The target was a bacterial helix-turn-helix domain-containing protein.

Target sequence: MKTAIESPQAKAERLLMAMFPDKDDLKKLTASNRSHEKMDLLRQTIAQLIIEGIPTAVIARILKTGQATIQYHARWLEKNGRIVKPSRFAHWIDAREV

Starting nanobody, numbered sequentially along its chain: QVQLQESGGGLVQSGGSLRLSCAASRNFLILFTFGWYRQAPGNQRELVASIKARLFKKYVDSVKGRFTISRDIAENTVYLQMNSLNPEDTAVYYCKGERVRADGDEVYWGKGTQVTVSS

Backbone model:
């Protein structure tokens, strides 16, 4: 019997459920409004998933948005010193770990 | 490591107000959930209020309508506004920060601040 390997999507779903145990709160991430509060929540959620190594394409699919949107928020987080790439080819990590 | 430091506790008369602050020593964006807990002598530490990001707030029933939790990301600070205090609110108040990880949560606690409400 093969050892089960958690897919990036399964890992992202598990992390999202841990962050938002109340499904009503999770629905607010996919709502169409662009309030300052929703954007802040979205950015923090993206930061958590990125730091755990979830590919941006997977994040986009799970949050029902475009990958360009996720990359925009990742660049915002990087510009604002919240995440960092330790090299060109590495994924983002928490800036506190550098 | 992230260090959390509470302030704003003290002695206040019944019916009064206090504002507790919890400051983080570093950028704490990745600490997704914050909470205020309290512990009176002889009791277990209990949740008072929690906040996810800046939006999803929860309170224990005994403080609803009297206490308000808020978060200022620019100042790396979480607040607990406590109004209409009564002697039953007397306790050491602790700030807790949590980071969700794939293999379990990271949890950080402050040292606590004493709140004493006299009749």

All structures and binding effects described here were predicted by computation, and none was measured.

## Step 1: I30→L

The swap I30→L, in the binder's CDR1, was predicted to be harmless but no improvement, so the starting design remained the parent sequence. Leucine kept the backbone hydrogen bond to target Q48 and the contacts with target I51 and D94. It no longer reached target R96, and binder F32 lost touch with Q48, apparently at little cost.

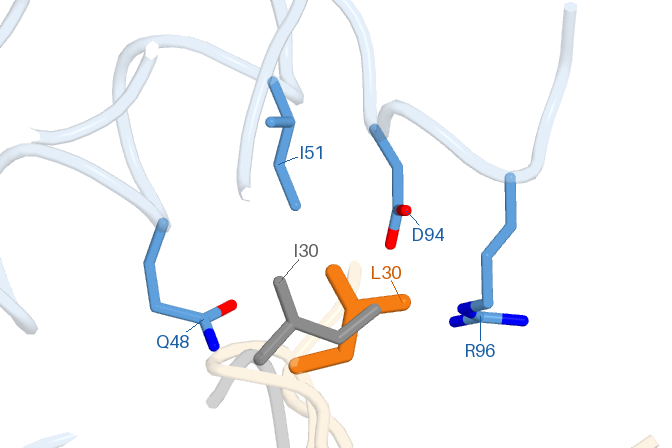
I30→L beside target Q48, I51, D94 and R96, with the old side chain gray, the new one orange and target residues blue. These views use one predicted model apiece and draw its polar contacts as dashes; the description keeps to bonds found in a majority of the models.

## Step 2: F56→R

With F56→R in CDR2, the nanobody was predicted to bind more weakly. The phenylalanine had rested against target F20, D25, K28 and L41, whereas arginine could not be placed reliably. A charged group probably suited the greasy F20 and L41 poorly, even with an aspartate nearby, and the parent sequence kept F56.

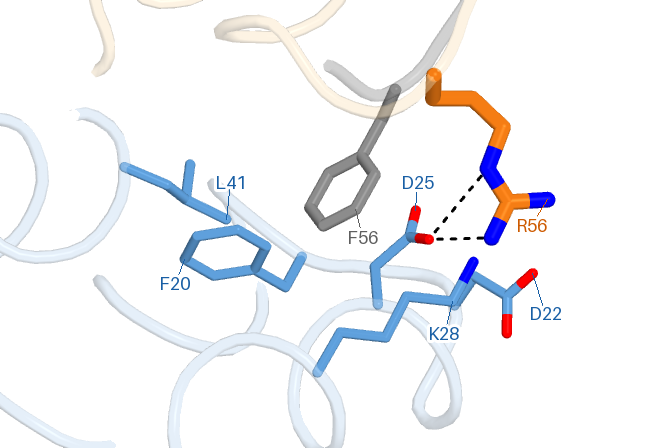
F56→R among target F20, D22, D25, K28 and L41.

## Step 3: R99→Q

In CDR3, R99→Q was predicted to leave binding about the same and was not adopted. Arginine had formed salt bridges with target D94 and E97. Glutamine instead lay against target Q48 and hydrogen-bonded to it and to target R96, so new polar contacts may have offset the lost charge pairing.

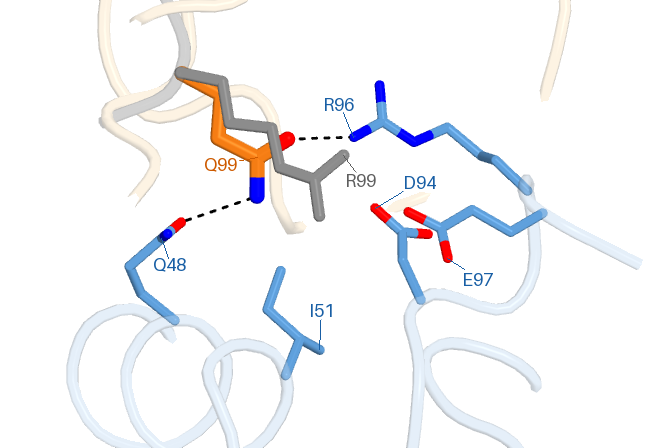
R99→Q with target Q48, I51, D94, R96 and E97.

## Step 4: V100→N

The CDR3 swap V100→N was predicted to destabilize the complex and was dropped. Valine had sat against A18 and M19 on a target helix, and no dependable arrangement emerged for asparagine. An amide is costly to take out of water, and those nonpolar side chains probably offered little in return.

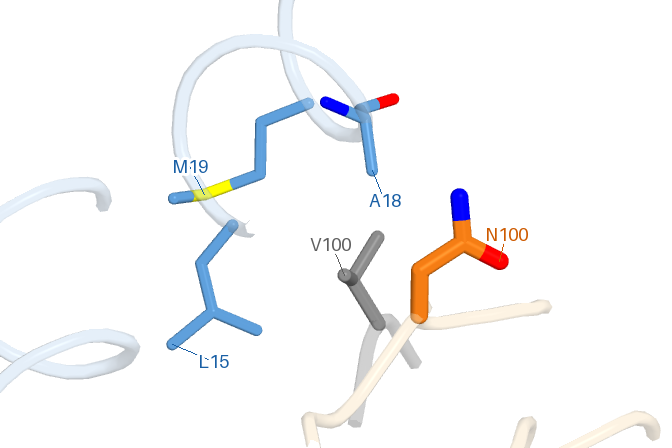
V100→N laid onto the parent's pose, near target L15, A18 and M19.

## Step 5: L29→Y and R101→M

Together, L29→Y in CDR1 and R101→M in CDR3 were predicted to be neutral, and neither was carried forward. Tyrosine preserved leucine's contacts with target Q44 and R82, added hydrogen bonding to Q44, and reached target A47 and L77. Methionine gave up arginine's salt bridge to target E52 and only grazed that residue and target L15. A gain may have cancelled a loss, but neither swap was tried alone.

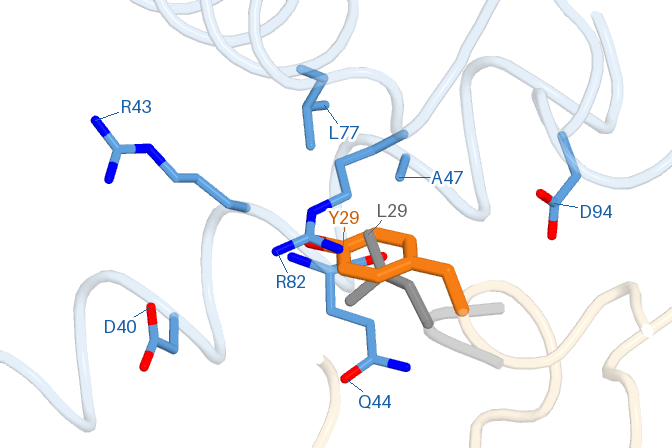
L29→Y with target residues including Q44, A47, L77 and R82.

## Step 6: F56→M

Back in CDR2, F56→M was predicted to be harmless. Methionine met target F20, D25, K28 and L41 just as phenylalanine had, suggesting that this site needed nonpolar bulk more than an aromatic ring. With nothing gained, the parent sequence stayed as it was.

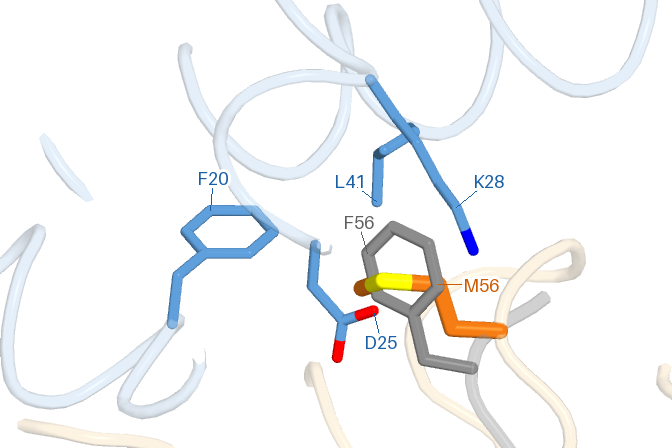
F56→M against target F20, D25, K28 and L41.

## Step 7: V100→L

The CDR3 variant V100→L was predicted to bind more weakly and was set aside. Unlike valine, leucine found no well-defined position by target A18 and M19. Since polar asparagine and nonpolar leucine both fell short, valine's compact shape, branched close to the backbone, may have been what fitted there.

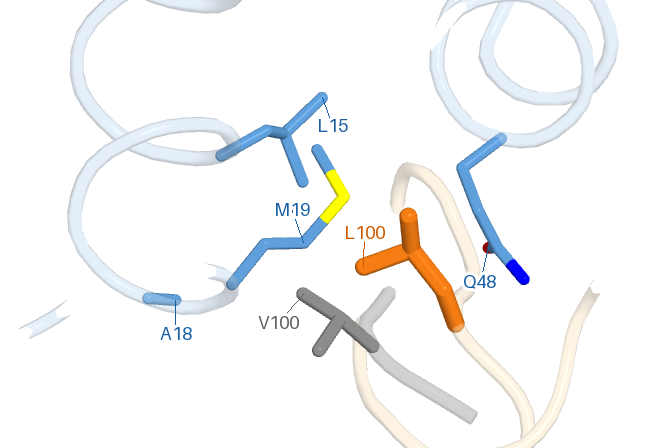
V100→L superimposed on the parent's pose, with target L15, A18, M19 and Q48.

## Step 8: I30→F and R54→A

Combining I30→F in CDR1 with R54→A in CDR2 was predicted to stabilize the complex greatly, and this variant became the parent sequence. Isoleucine had touched target I51, D94 and R96, with a backbone hydrogen bond to target Q48. Phenylalanine lay against target D94 and E97, and its backbone bonded to D94. Alanine merely brushed target Q44, giving up arginine's hydrogen bond to target H36 and salt bridge to target D40.

Elsewhere, binder F28 met target R96, binder R99 paired with target E52, and binder L29 left target Q44. Binder A53 traded its contact with target L41 for a backbone hydrogen bond to Q44. The changes spanned all three loops, and this step alone could not assign the gain to either swap.

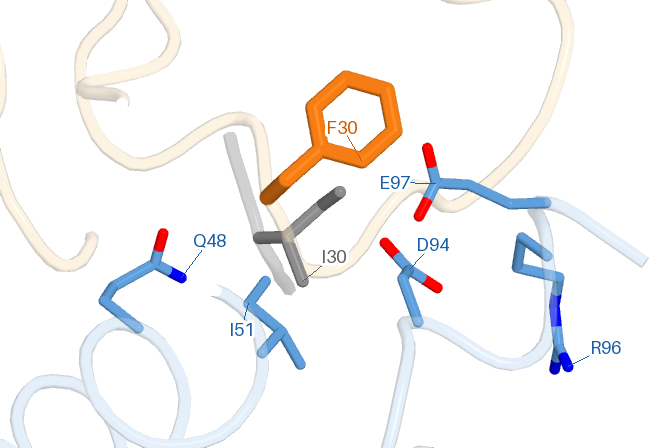
I30→F near target Q48, I51, D94, R96 and E97.

## Step 9: F56→W and R101→G

The pair F56→W in CDR2 and R101→G in CDR3 was predicted to be very harmful and was discarded. In the parent, F56 had nestled by target F20 and L41 while R101 paired with target E52, and neither replacement could be located with confidence. Tryptophan may have been too bulky, and glycine removed a charge and may have loosened the loop, but their effects could not be separated.

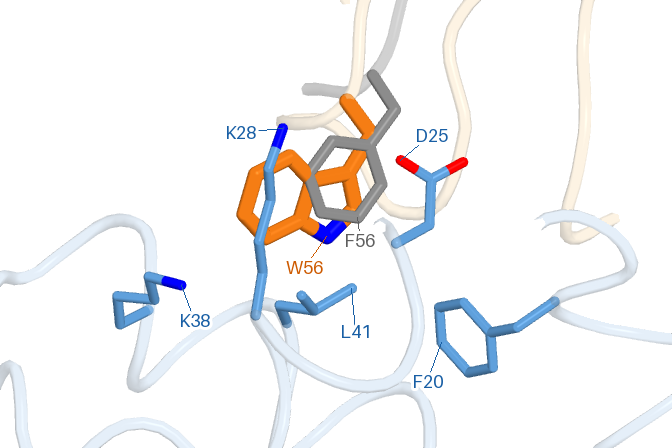
F56→W among target F20, D25, K28, K38 and L41.

## Step 10: K58→G

After K58→G in CDR2, the nanobody was predicted to bind far more weakly, so lysine stayed. In the parent it had formed salt bridges with target D22 and D25, while the glycine variant gave no trustworthy geometry. Losing the positive charge opposite this acidic patch was a likely cause, although added backbone flexibility could also have contributed.

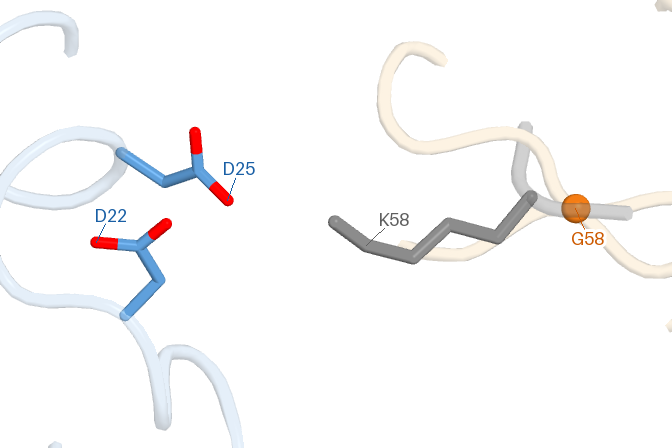
K58→G opposite target D22 and D25.

## Step 11: F30→I

The CDR1 reversal F30→I, with A54 still in place, was predicted to destabilize the complex severely. Isoleucine touched target I51 and D94 but lacked phenylalanine's backbone hydrogen bond to D94 and its contact with target E97. Binder L29 also lost contact with D94, binder A53 its bond to target Q44, and binder K58 its salt bridge to target D22. The gain in step 8 therefore depended on F30, which was retained, and whose ring may have helped seat the neighboring loops.

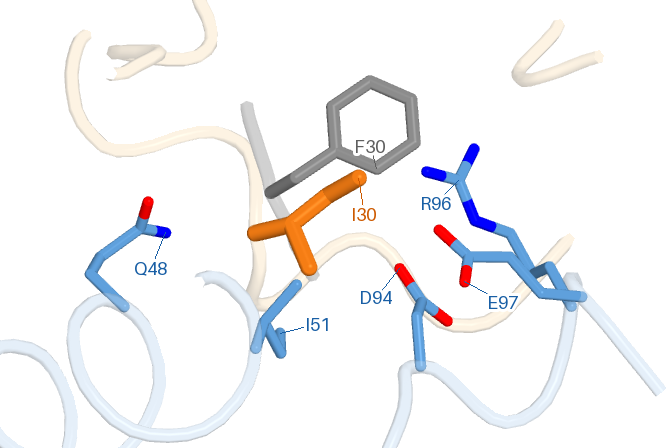
F30→I beside target Q48, I51, D94, R96 and E97.

## Step 12: F56→Y

The CDR2 swap F56→Y was predicted to be very harmful and was rejected. Tyrosine added only a hydroxyl, yet it had no convincing placement where phenylalanine had met target F20, D25, K28 and L41. Taken with the arginine, methionine and tryptophan variants, this suggested a snug site with little tolerance for extra polarity or size.

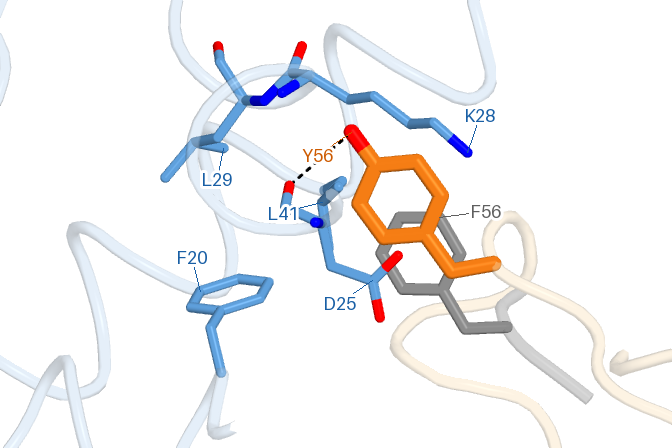
F56→Y with the target's F20, D25, K28, L29 and L41.

## Step 13: N27→V

Carrying N27→V in CDR1, the nanobody was predicted to bind more tightly and became the parent sequence. The backbone of N27 had hydrogen-bonded to target R82, whereas valine made no lasting contact and the binder shifted on the target.

Binder F28 exchanged its contact with target R96 for a backbone hydrogen bond to target Q44, and binder L29 left target A47 and gained target W76. Binder R26 lost its bond to the backbone of R96 and approached the similarly charged R82. These mixed changes did not clearly explain the gain, which may have come from the repositioning as a whole.

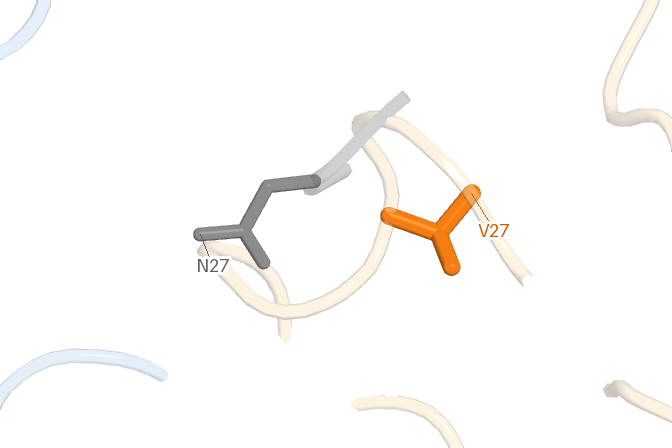
N27→V with the old binder laid onto the new pose and no target residue near enough to draw.

## Step 14: L29→F

In the same loop, L29→F was predicted to be helpful and joined the parent sequence. Leucine had touched target W76, L77 and R82, and phenylalanine kept W76 and R82 without adding a partner. Its ring may have matched the flat faces of tryptophan and arginine better. Tyrosine had brought no net gain here, but that was in an earlier pose and alongside another swap.

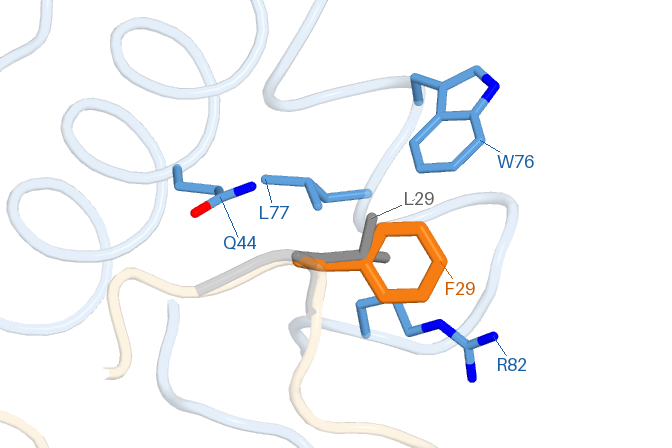
L29→F next to target Q44, W76, L77 and R82.

## Step 15: A53→L

The CDR2 swap A53→L was predicted to destabilize the complex strongly, so alanine remained. It had sat against target L41, and leucine's position was left uncertain. Both side chains are nonpolar, which made a lack of room the likeliest explanation.

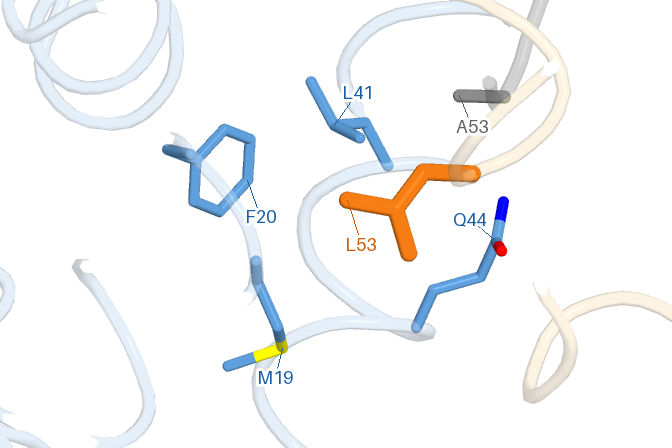
A53→L facing target M19, F20, L41 and Q44.

## Step 16: R99→N

With R99→N in CDR3, the binder was predicted to bind more weakly, and the swap was not kept. Arginine had paired with target D94 while lying near the positive target R96, whereas asparagine hydrogen-bonded to target Q48. Binder A54 gained contact with target E37 and a backbone bond to target D40, and binder E106 moved clear of the like-charged target E97, evidently without making up the loss. Glutamine had been tolerated in step 3, so asparagine's shorter reach or the changed pose may have made the missing salt bridge costly.

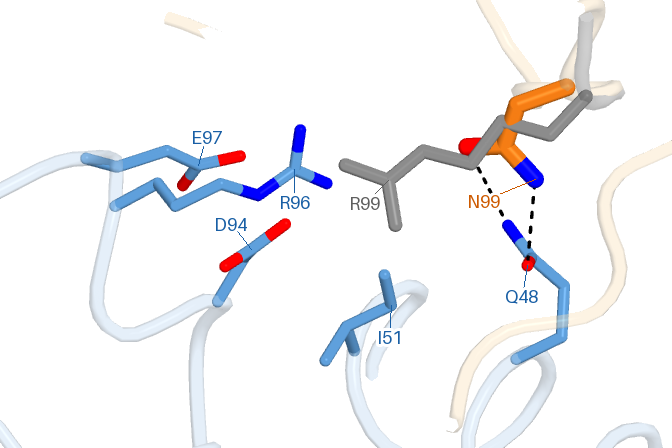
R99→N among target Q48, I51, D94, R96 and E97.

## Step 17: L31→I

In CDR1, L31→I was predicted to be very harmful and was dropped. Leucine had fitted among target M19, F20, Q44 and Q48, with a backbone hydrogen bond to Q48, while isoleucine only skimmed Q44. Binder F29 moved from target W76 toward target Q44 and L77, and binder F30 lost Q48. Moving the side chain's branch closer to the backbone apparently disturbed the seating of the loop.

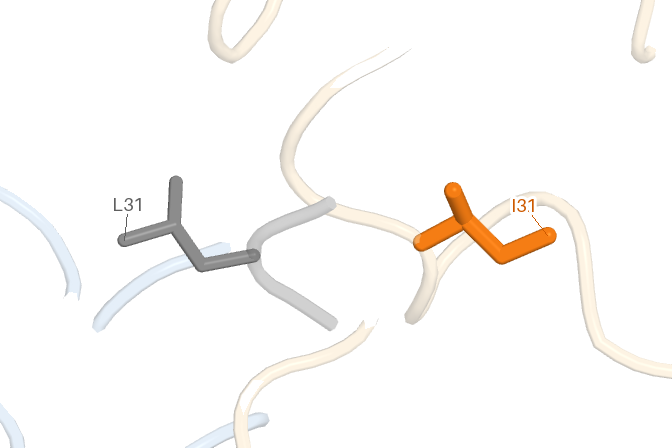
L31→I with the old binder overlaid on the new pose and no target residue within drawing range.

## Step 18: F34→M and R101→T

The variant with F34→M in CDR1 and R101→T in CDR3 was predicted to bind much more weakly, leaving the parent sequence unchanged. Neither residue at position 34 steadily touched the target. Threonine lost arginine's salt bridges to target E52 and E97 and made only glancing contact with target L15, Q48 and E52. The binder shifted, its F29 leaving target W76 and R82 and its F30 moving from target Q48 to Q44. Lost charge pairing, altered packing within the nanobody, or both could have been responsible.

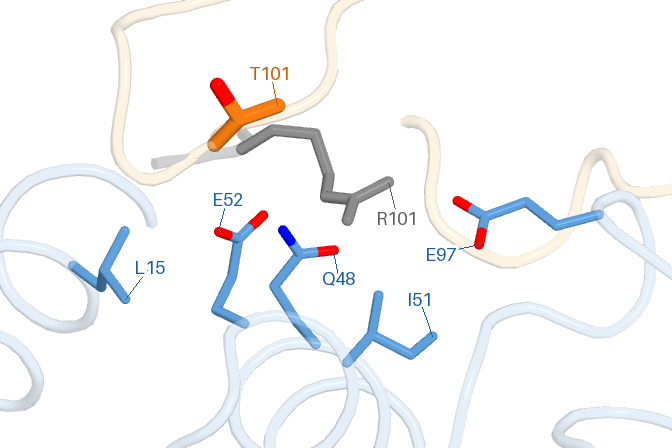
R101→T near target L15, Q48, I51, E52 and E97.

## The resulting design and the target's preferences

The best design came from step 14. It carried N27→V, L29→F, I30→F and R54→A, and was predicted to bind far more tightly than the start, with a confidently modelled interface.

Final sequence: QVQLQESGGGLVQSGGSLRLSCAASRVFFFLFTFGWYRQAPGNQRELVASIKAALFKKYVDSVKGRFTISRDIAENTVYLQMNSLNPEDTAVYYCKGERVRADGDEVYWGKGTQVTVSS

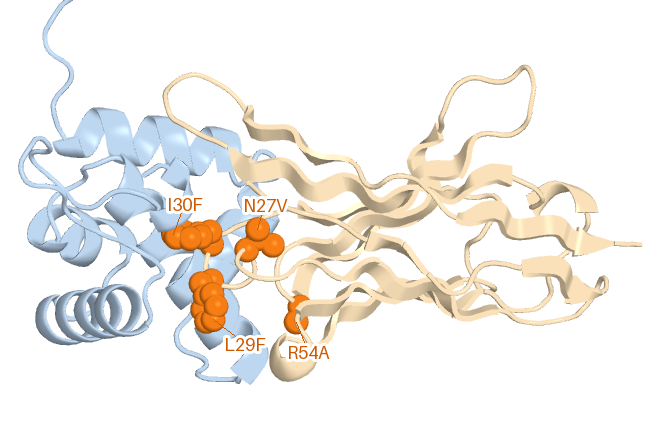
The whole final complex, with the target pale blue, the binder pale orange and the side chains changed from the start as orange spheres.

The predictions favored a nonpolar stretch in the binder's CDR1: F29 against target W76 and R82, F30 among target A47, Q48, I51, I83 and D94, and L31 reaching target M19 and F20. Valine was preferred at binder position 27 despite making no steady contact. They also favored closely sized nonpolar residues elsewhere in the binder, with alanine at 53 against target L41, phenylalanine or methionine at 56 by target F20 and L41, and valine at 100 against target A18 and M19.

Around this core, the predictions favored positive side chains facing the target's acidic residues. The case was clearest for binder K58, which had paired with target D22 and D25 when tested, though not in the final pose. Binder R99 paired with target D94 but had earlier been replaceable by glutamine, and binder R101, facing target E52 and E97, was never changed alone. The swaps to avoid on this evidence were isoleucine at 30 or 31, leucine at 53, arginine or tyrosine at 56, glycine at 58, asparagine at 99, and asparagine or leucine at 100.